# Fitting a minibinder to a TIGR01244 family phosphatase

The target, a TIGR01244 family phosphatase from Gammaproteobacteria: METFRHLTSGLAVAAQLQPADMARAAADGFTKVVNNRPDDEEAGQPHSSVMRDAAEAAGLEYEYLPVIAGNLTDDNVLEFDQLLRASNGPVLMFCRSGTRCTHLWALQQAWTRQQPLECIVAAAAQAGYDIQALIPRMHRR

The starting minibinder: MDELEKKAPEENRKKYRKLVEKAIKSKTSEEFLKIGSEIYDLIFPDEEEDEGRFERMLPLLFRIAKIIEKRRAQ

Modelled complex:
Amino acid sequence: METFRHLTSGLAVAAQLQPADMARAAADGFTKVVNNRPDDEEAGQPHSSVMRDAAEAAGLEYEYLPVIAGNLTDDNVLEFDQLLRASNGPVLMFCRSGTRCTHLWALQQAWTRQQPLECIVAAAAQAGYDIQALIPRMHRR
Amino acid sequence: MDELEKKAPEENRKKYRKLVEKAIKSKTSEEFLKIGSEIYDLIFPDEEEDEGRFERMLPLLFRIAKIIEKRRAQ
Repeated sequence: METFRHLTSGLAVAAQLQPADMARAAADGFTKVVNNRPDDEEAGQPHSSVMRDAAEAAGLEYEYLPVIAGNLTDDNVLEFDQLLRASNGPVLMFCRSGTRCTHLWALQQAWTRQQPLECIVAAAAQAGYDIQALIPRMHRR
Repeated sequence: MDELEKKAPEENRKKYRKLVEKAIKSKTSEEFLKIGSEIYDLIFPDEEEDEGRFERMLPLLFRIAKIIEKRRAQ
């Protein structure tokens, strides 16, 4: 059973989810699941369409926003920002380990000036993610 | 006694433990960061505040987060 690691009261990240986790996400009050993991990264990885079916069956909105490992692009951040602006409740994001989800969130927060950089880094640390290497990129906007 | 407590001067260890309990109850990253800064000062009481302090403090923040996670799992 994967841990949902909160970055804010309304947003959490997780390692790879399974279809059965969608019911728990809905019961916890999430309204949207964002899959940041490209299909076919690992043998046995649930396909995004299987995850979508499970999320929708649980009453959750589902978004597939793949982030290539080692190549998190500025367009990924822009798309994520648009997704958040369209969201009306708590959001759960997942990838392989939650790291890409956390990086995407941190860049969105920094570039849209949602909170001080130190608070973003502290929130990530609190959730178990060391994003020190991302700091130079957080400053670029 | 966790490894961070061992690094603190003996006279600061009671206050360290109280700050960890406060961090366990923290609800925002701003609150967590402030508590982490106070813990940092207990462990390194003679350091001056300078531009590199935040970067030096980051490993401590991660260690505190792990301690909290272990405590909440109990």

The site centers on a target helix bearing Glu118, Val121, Ala122, Ala125 and Gln126. A loop from Gly128 to Asp130 follows, then Gln132 and Ile135, with the target's Arg5 and Ser97 nearby. Below, Arg5 and all residues numbered above 74 are the target's; the rest are the binder's, which approaches mainly with helices 3 and 4. All structures and binding outcomes here are computed, not measured.

## Helices 3 and 4 against the target helix

The first candidate combines F32W and L33E in helix 3 with L61F in helix 4. Phe32 rests on Ala122 and Gln126, Leu33 lies against Glu118 and Ala122, and Leu61 grazes Ala125. Predicted affinity comes out far behind the starting design, and no reliable pose emerges. Tryptophan may crowd the helix, or Glu33 may repel Glu118.

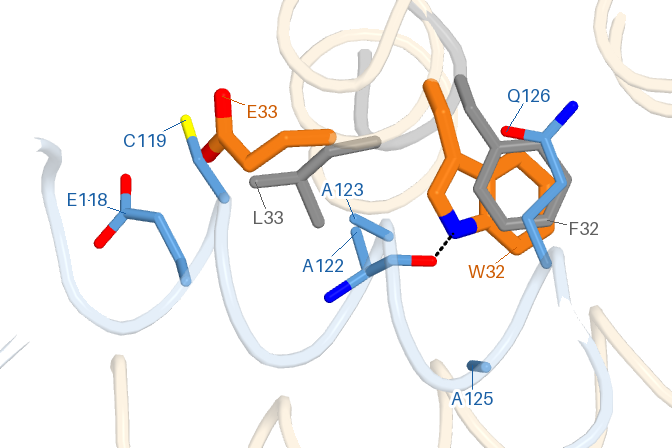
L33E and F32W near Glu118, Ala122 and Gln126, with old side chains gray, new ones orange and target residues blue. In every panel, a dashed line is a polar contact in that particular model; only those that persist from model to model count as bonds in the text.

Next comes L61F alone, replacing that lightly engaged leucine. In a word, the prediction is neutral, so the starting design remains the running best. The ring only brushes Val121 and Ala125, while contacts elsewhere are both gained and lost. This points to the helix 3 mutations as the trouble in the first candidate.

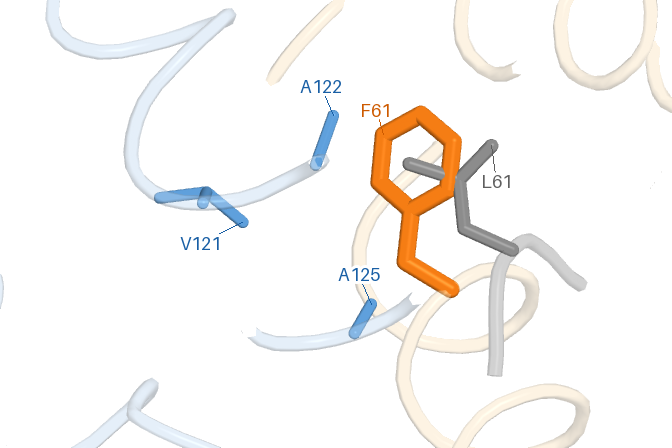
L61F beside Val121, Ala122 and Ala125.

K25D, F54Y and M57F alter helices 2 and 4. Of the old residues, only Phe54 holds steady contact, with Glu118 and Val121. The variant is expected to lose affinity and is set aside. Its placement is too uncertain for contacts to explain why.

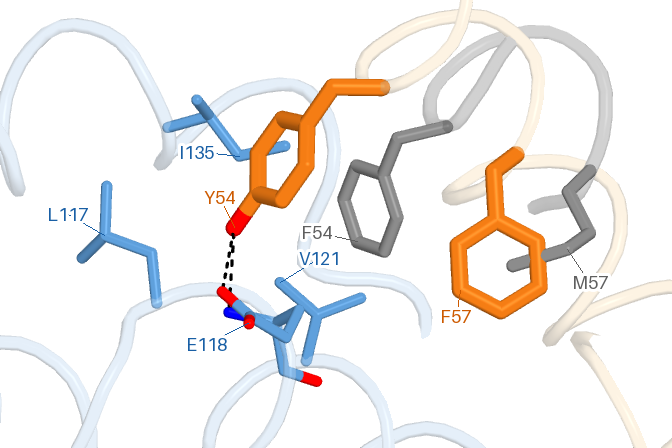
F54Y and M57F near Leu117, Glu118 and Val121.

## Along helix 4 to the Gly128 loop

E69I replaces a glutamate near the end of helix 4 that forms a salt bridge with Arg5. The computed verdict is a large improvement, and this becomes the running best. Ile69 skims the stretch from Ala125 to Gly128, while Ala65 settles on Ala125 and Ser29 on Cys119. Such light contact hardly explains the gain, though giving up the bridge may let the helix seat better.

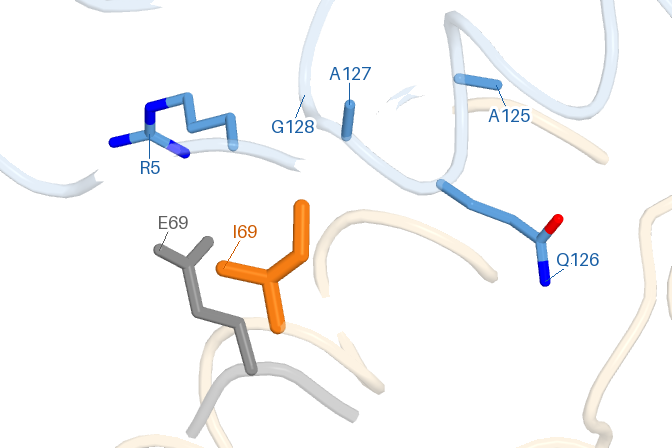
E69I with Arg5 and the stretch from Ala125 to Gly128.

E30I, L58V and A65V put branched side chains where helix 3's Glu30 meets Cys119, Leu58 meets Gln132 and Ala65 meets Ala125. Modelled affinity falls far behind the running best. The valines keep those partners, but Ile30 hardly reaches Cys119, and Ser29 loses its hold there. Branching next to the backbone suits helices poorly, which may contribute.

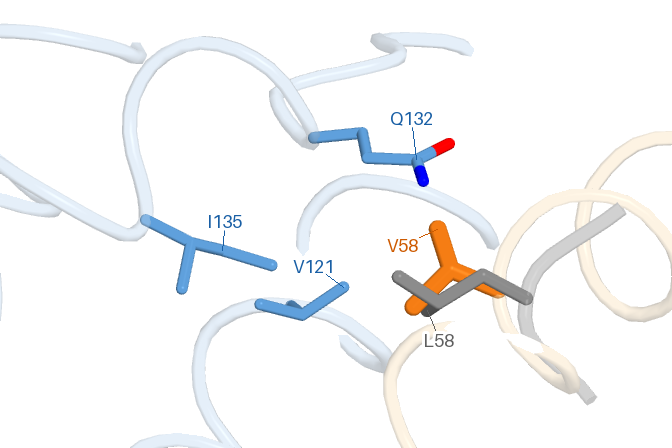
L58V near Val121, Gln132 and Ile135.

F54H, L61F and I68H all lie in helix 4. Phe54 leans on Glu118 and Val121, whereas Leu61 and Ile68 have no steady partner. The one-word forecast is better, and all three are carried forward. The binder shifts: His54 hydrogen bonds to Glu118, Phe61 covers Val121 and Ala122, and His68 hydrogen bonds to the backbone of Ala125 and Gly128. Histidine plausibly suits the end of the target helix, where backbone groups need partners, but no mutation can claim the gain alone.

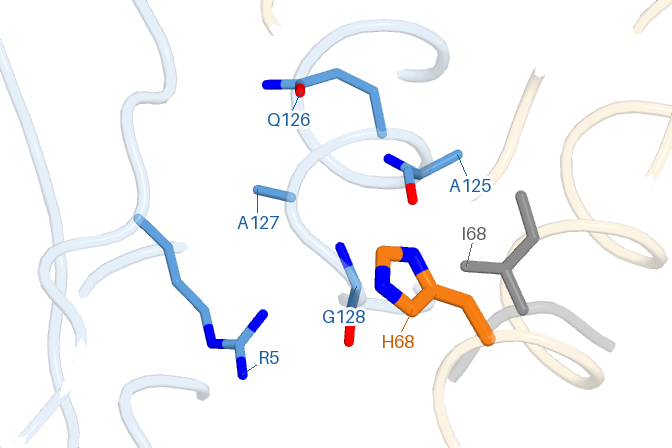
I68H near Ala125, Ala127 and Gly128, with the old binder laid onto the new pose.

R72F changes a helix 4 arginine that lies against Tyr129 and the like-charged Arg5, and hydrogen bonds to the Gly128 backbone. The variant is predicted to lose much of its affinity, and it finds no convincing pose. A phenyl ring cannot make that hydrogen bond, which apparently matters more than relieving the repulsion.

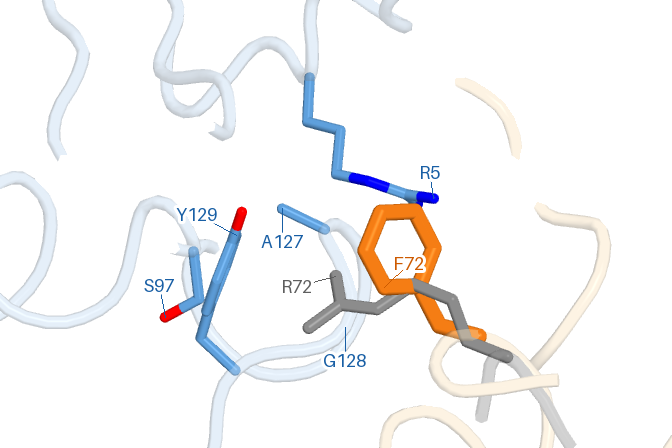
R72F near Arg5, Gly128 and Tyr129, laid onto the earlier design's pose.

K27S, I69M and R72E revisit that arginine, along with Ile69, now resting on Gly128 through Asp130, and Lys27, a loop residue grazing Gln126. The modelled verdict is impairment, so none is kept. Glu72 forms a salt bridge with Arg5 but lacks the Gly128 bond, and Met69 only brushes Gly128. Pairing charges seems not to repay the lost grip on the loop.

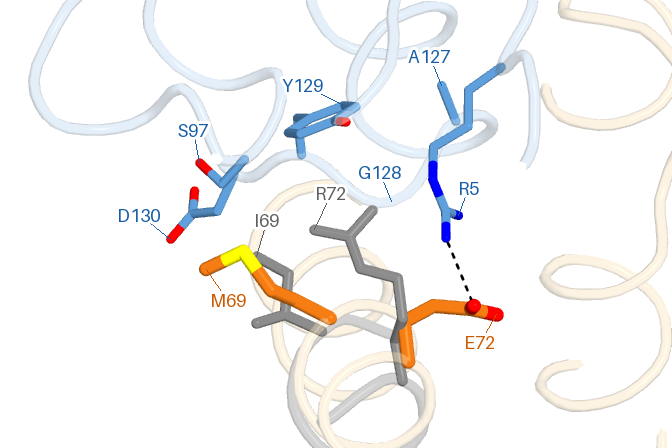
R72E and I69M near Arg5, Gly128, Tyr129 and Asp130.

## The loop before helix 3 and the central patch

S26Q, T28H and S29F enlarge three small residues. Ser26 and Thr28 sit lightly by Gln126, and Ser29 begins helix 3 against Ala122 and Ala123. Computed affinity trails the running best by a wide margin, with no dependable pose. There may be too little room here, especially for a ring at position 29.

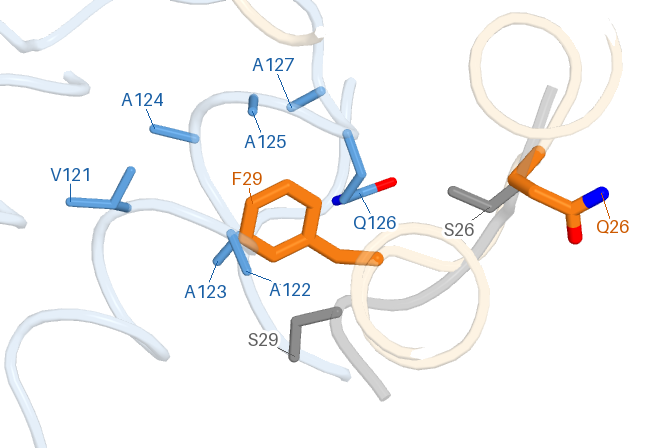
S29F and S26Q near Ala122, Ala123 and Gln126, laid onto the earlier design's pose.

K27Y, F61M and I69K replace the lysine by Gln126, the ring over Val121 and Ala122, and the isoleucine on the target loop. Neutral sums up the prediction, and the running best stays. Met61 covers the same patch, suggesting that a flexible nonpolar chain can serve there. Tyr27 and Lys69 make only glancing contact, while Arg72 gains a bond to the Ser97 backbone and His54 loses its bond to Glu118.

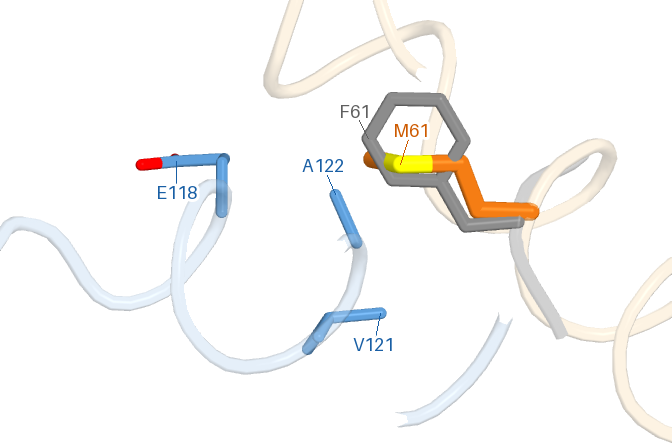
F61M against Val121 and Ala122.

L58I, F62A and K66R follow one face of helix 4. Leu58 touches Leu117, Glu118 and Val121; Phe62 spans Val121, Gln132 and Ile135; Lys66 forms a salt bridge with Asp130 and a hydrogen bond with Gln132. The variant is expected to lose affinity heavily. Arg66 keeps the bridge, but neither Ile58 nor Ala62 reaches Val121. Uncovering this hydrophobic patch is the likeliest cost.

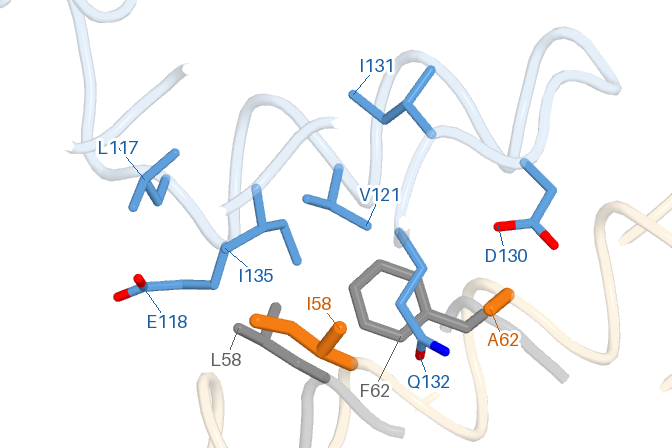
L58I and F62A near Val121, Gln132 and Ile135.

K27Y returns with L33F and L58E. Lys27 is peripheral, Leu33 sits on Cys119 and Ala122, and Leu58 covers Leu117, Glu118 and Val121. The predicted verdict is severe impairment, without a trustworthy pose. Glu58 would bring charge onto nonpolar surface beside the acidic Glu118, and Phe33 may be too bulky.

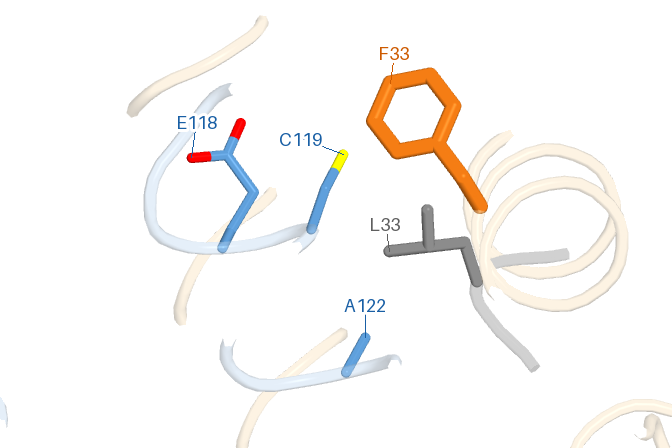
L33F near Glu118, Cys119 and Ala122.

## Around Asp130, Gln132 and the Gly128 backbone

K66L alone replaces the lysine that pairs with Asp130 and Gln132. Predicted affinity comes out far below the running best, and the binder's position becomes uncertain. Leucine can make neither polar interaction, so this spot probably needs a long, positively charged hydrogen bond donor.

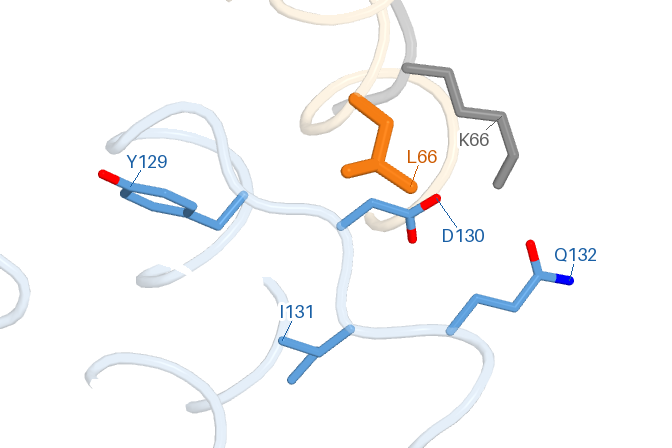
K66L near Asp130 and Gln132, laid onto the earlier design's pose.

I69E restores the original glutamate in place of the isoleucine lying along Gly128 to Asp130. In a word, the prediction is better, making this the running best. Glu69 now hydrogen bonds to the Asp130 backbone instead of pairing with Arg5, and Arg72 reaches the Ser97 backbone, although His54 loses its bond to Glu118. The earlier shift in pose has probably given glutamate a more useful partner: a residue's value depends on its surroundings.

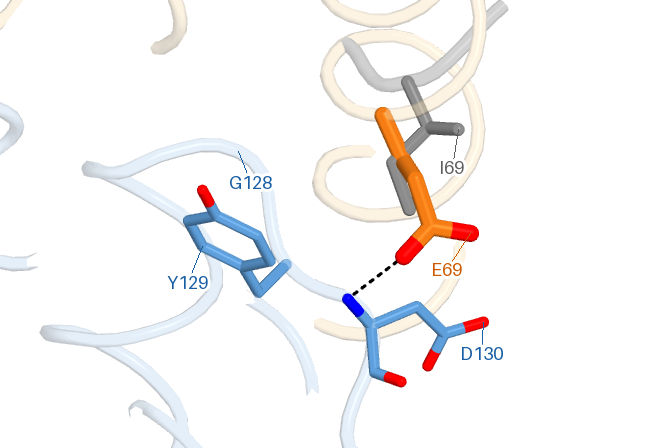
I69E beside Gly128, Tyr129 and Asp130.

F62Y, A65V and H68I span the middle and end of helix 4. Phe62 covers Val121, Gln132 and Ile135, Ala65 fits against Ala125 and Asp130, and His68 bonds to the backbone of Ala125, Gln126 and Gly128. The variant is modelled to lose affinity sharply and has no credible pose. Crowding at 62 or 65 and lost hydrogen bonds at 68 are all possible causes.

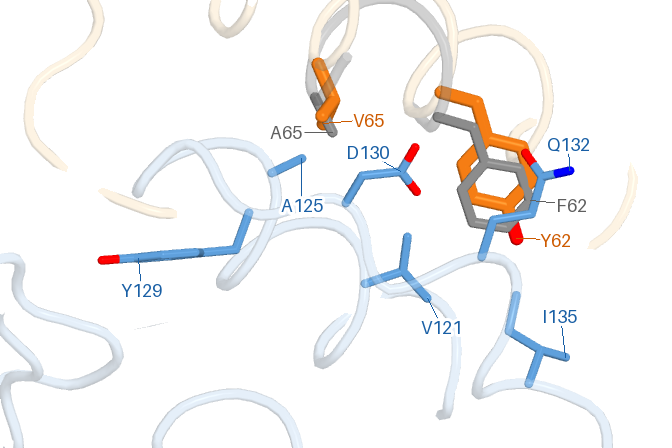
F62Y and A65V near Val121, Ala125, Asp130 and Ile135.

K15E, E55K and K66R change three charged residues. Lys15, in helix 2, has no steady target contact, Glu55 grazes Glu118, and Lys66 now just brushes Asp130. The computed verdict is improvement, and the set is carried forward. Lys55 lies against Glu118, Arg66 hydrogen bonds to Gln132, and Glu15 stays disengaged. Removing like charge beside Glu118 and regaining the Gln132 bond could both help.

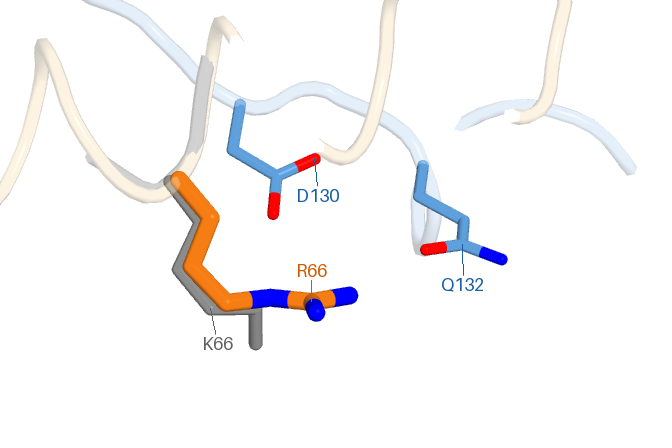
K66R near Asp130 and Gln132.

H68I alone replaces the histidine bonded to the backbone of Ala125, Gln126 and Gly128. Expected affinity ends up far behind the running best, with no clear pose. Isoleucine was tolerated here before the binder shifted, but the present arrangement seems to depend on hydrogen bonds it cannot make. This mutation could by itself account for the loss seen alongside F62Y and A65V.

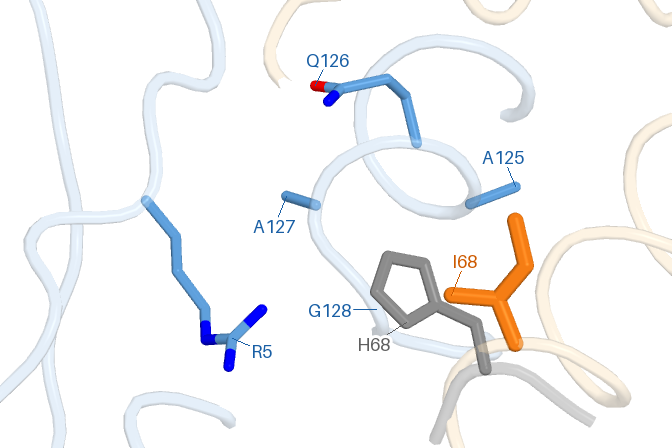
H68I near Ala125, Gln126 and Gly128, laid onto the earlier design's pose.

## The whole interface

The best design overall carries K15E, F54H, E55K, L61F, K66R and I68H, with position 69 back at glutamate. It is predicted to bind far better than the start, through a confidently modelled interface.

Its sequence: MDELEKKAPEENRKEYRKLVEKAIKSKTSEEFLKIGSEIYDLIFPDEEEDEGRHKRMLPLFFRIARIHEKRRAQ

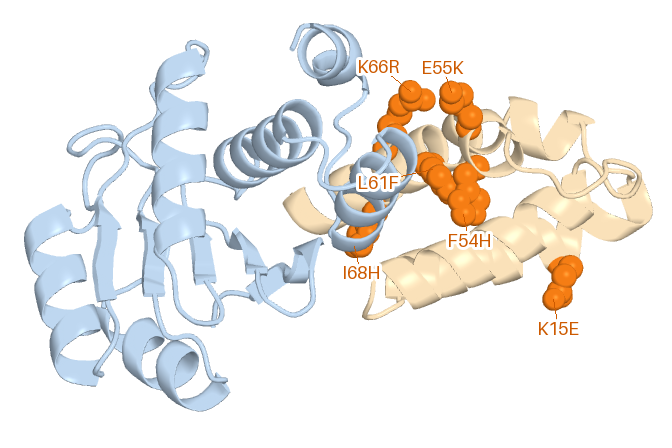
The final complex, with the target pale blue, the binder pale orange and side chains that differ from the start as orange spheres.

The predictions favor a nonpolar center bordered by polar contacts. Leu58, Phe62 and a phenylalanine or methionine at 61 cover the patch around Val121, while Phe32 and Leu33 rest on Ala122. Small residues at 29 and 65 appear to suit the close approach to the target's alanines, and His54 and Lys55 flank Glu118. These preferences come mostly from combined mutations and remain tentative.

Single mutations give firmer support at the target loop. There the predictions favor histidine at 68 and arginine at 72 for bonding to exposed backbone, lysine or arginine at 66 near Asp130 and Gln132, and, in this pose, glutamate at 69 for the Asp130 backbone. They argue against nonpolar replacements at 66, 68 and 72 and, less firmly, against acids beside Glu118, shrinking Phe62, adding bulk around the start of helix 3, or trading loop contacts for a salt bridge to Arg5.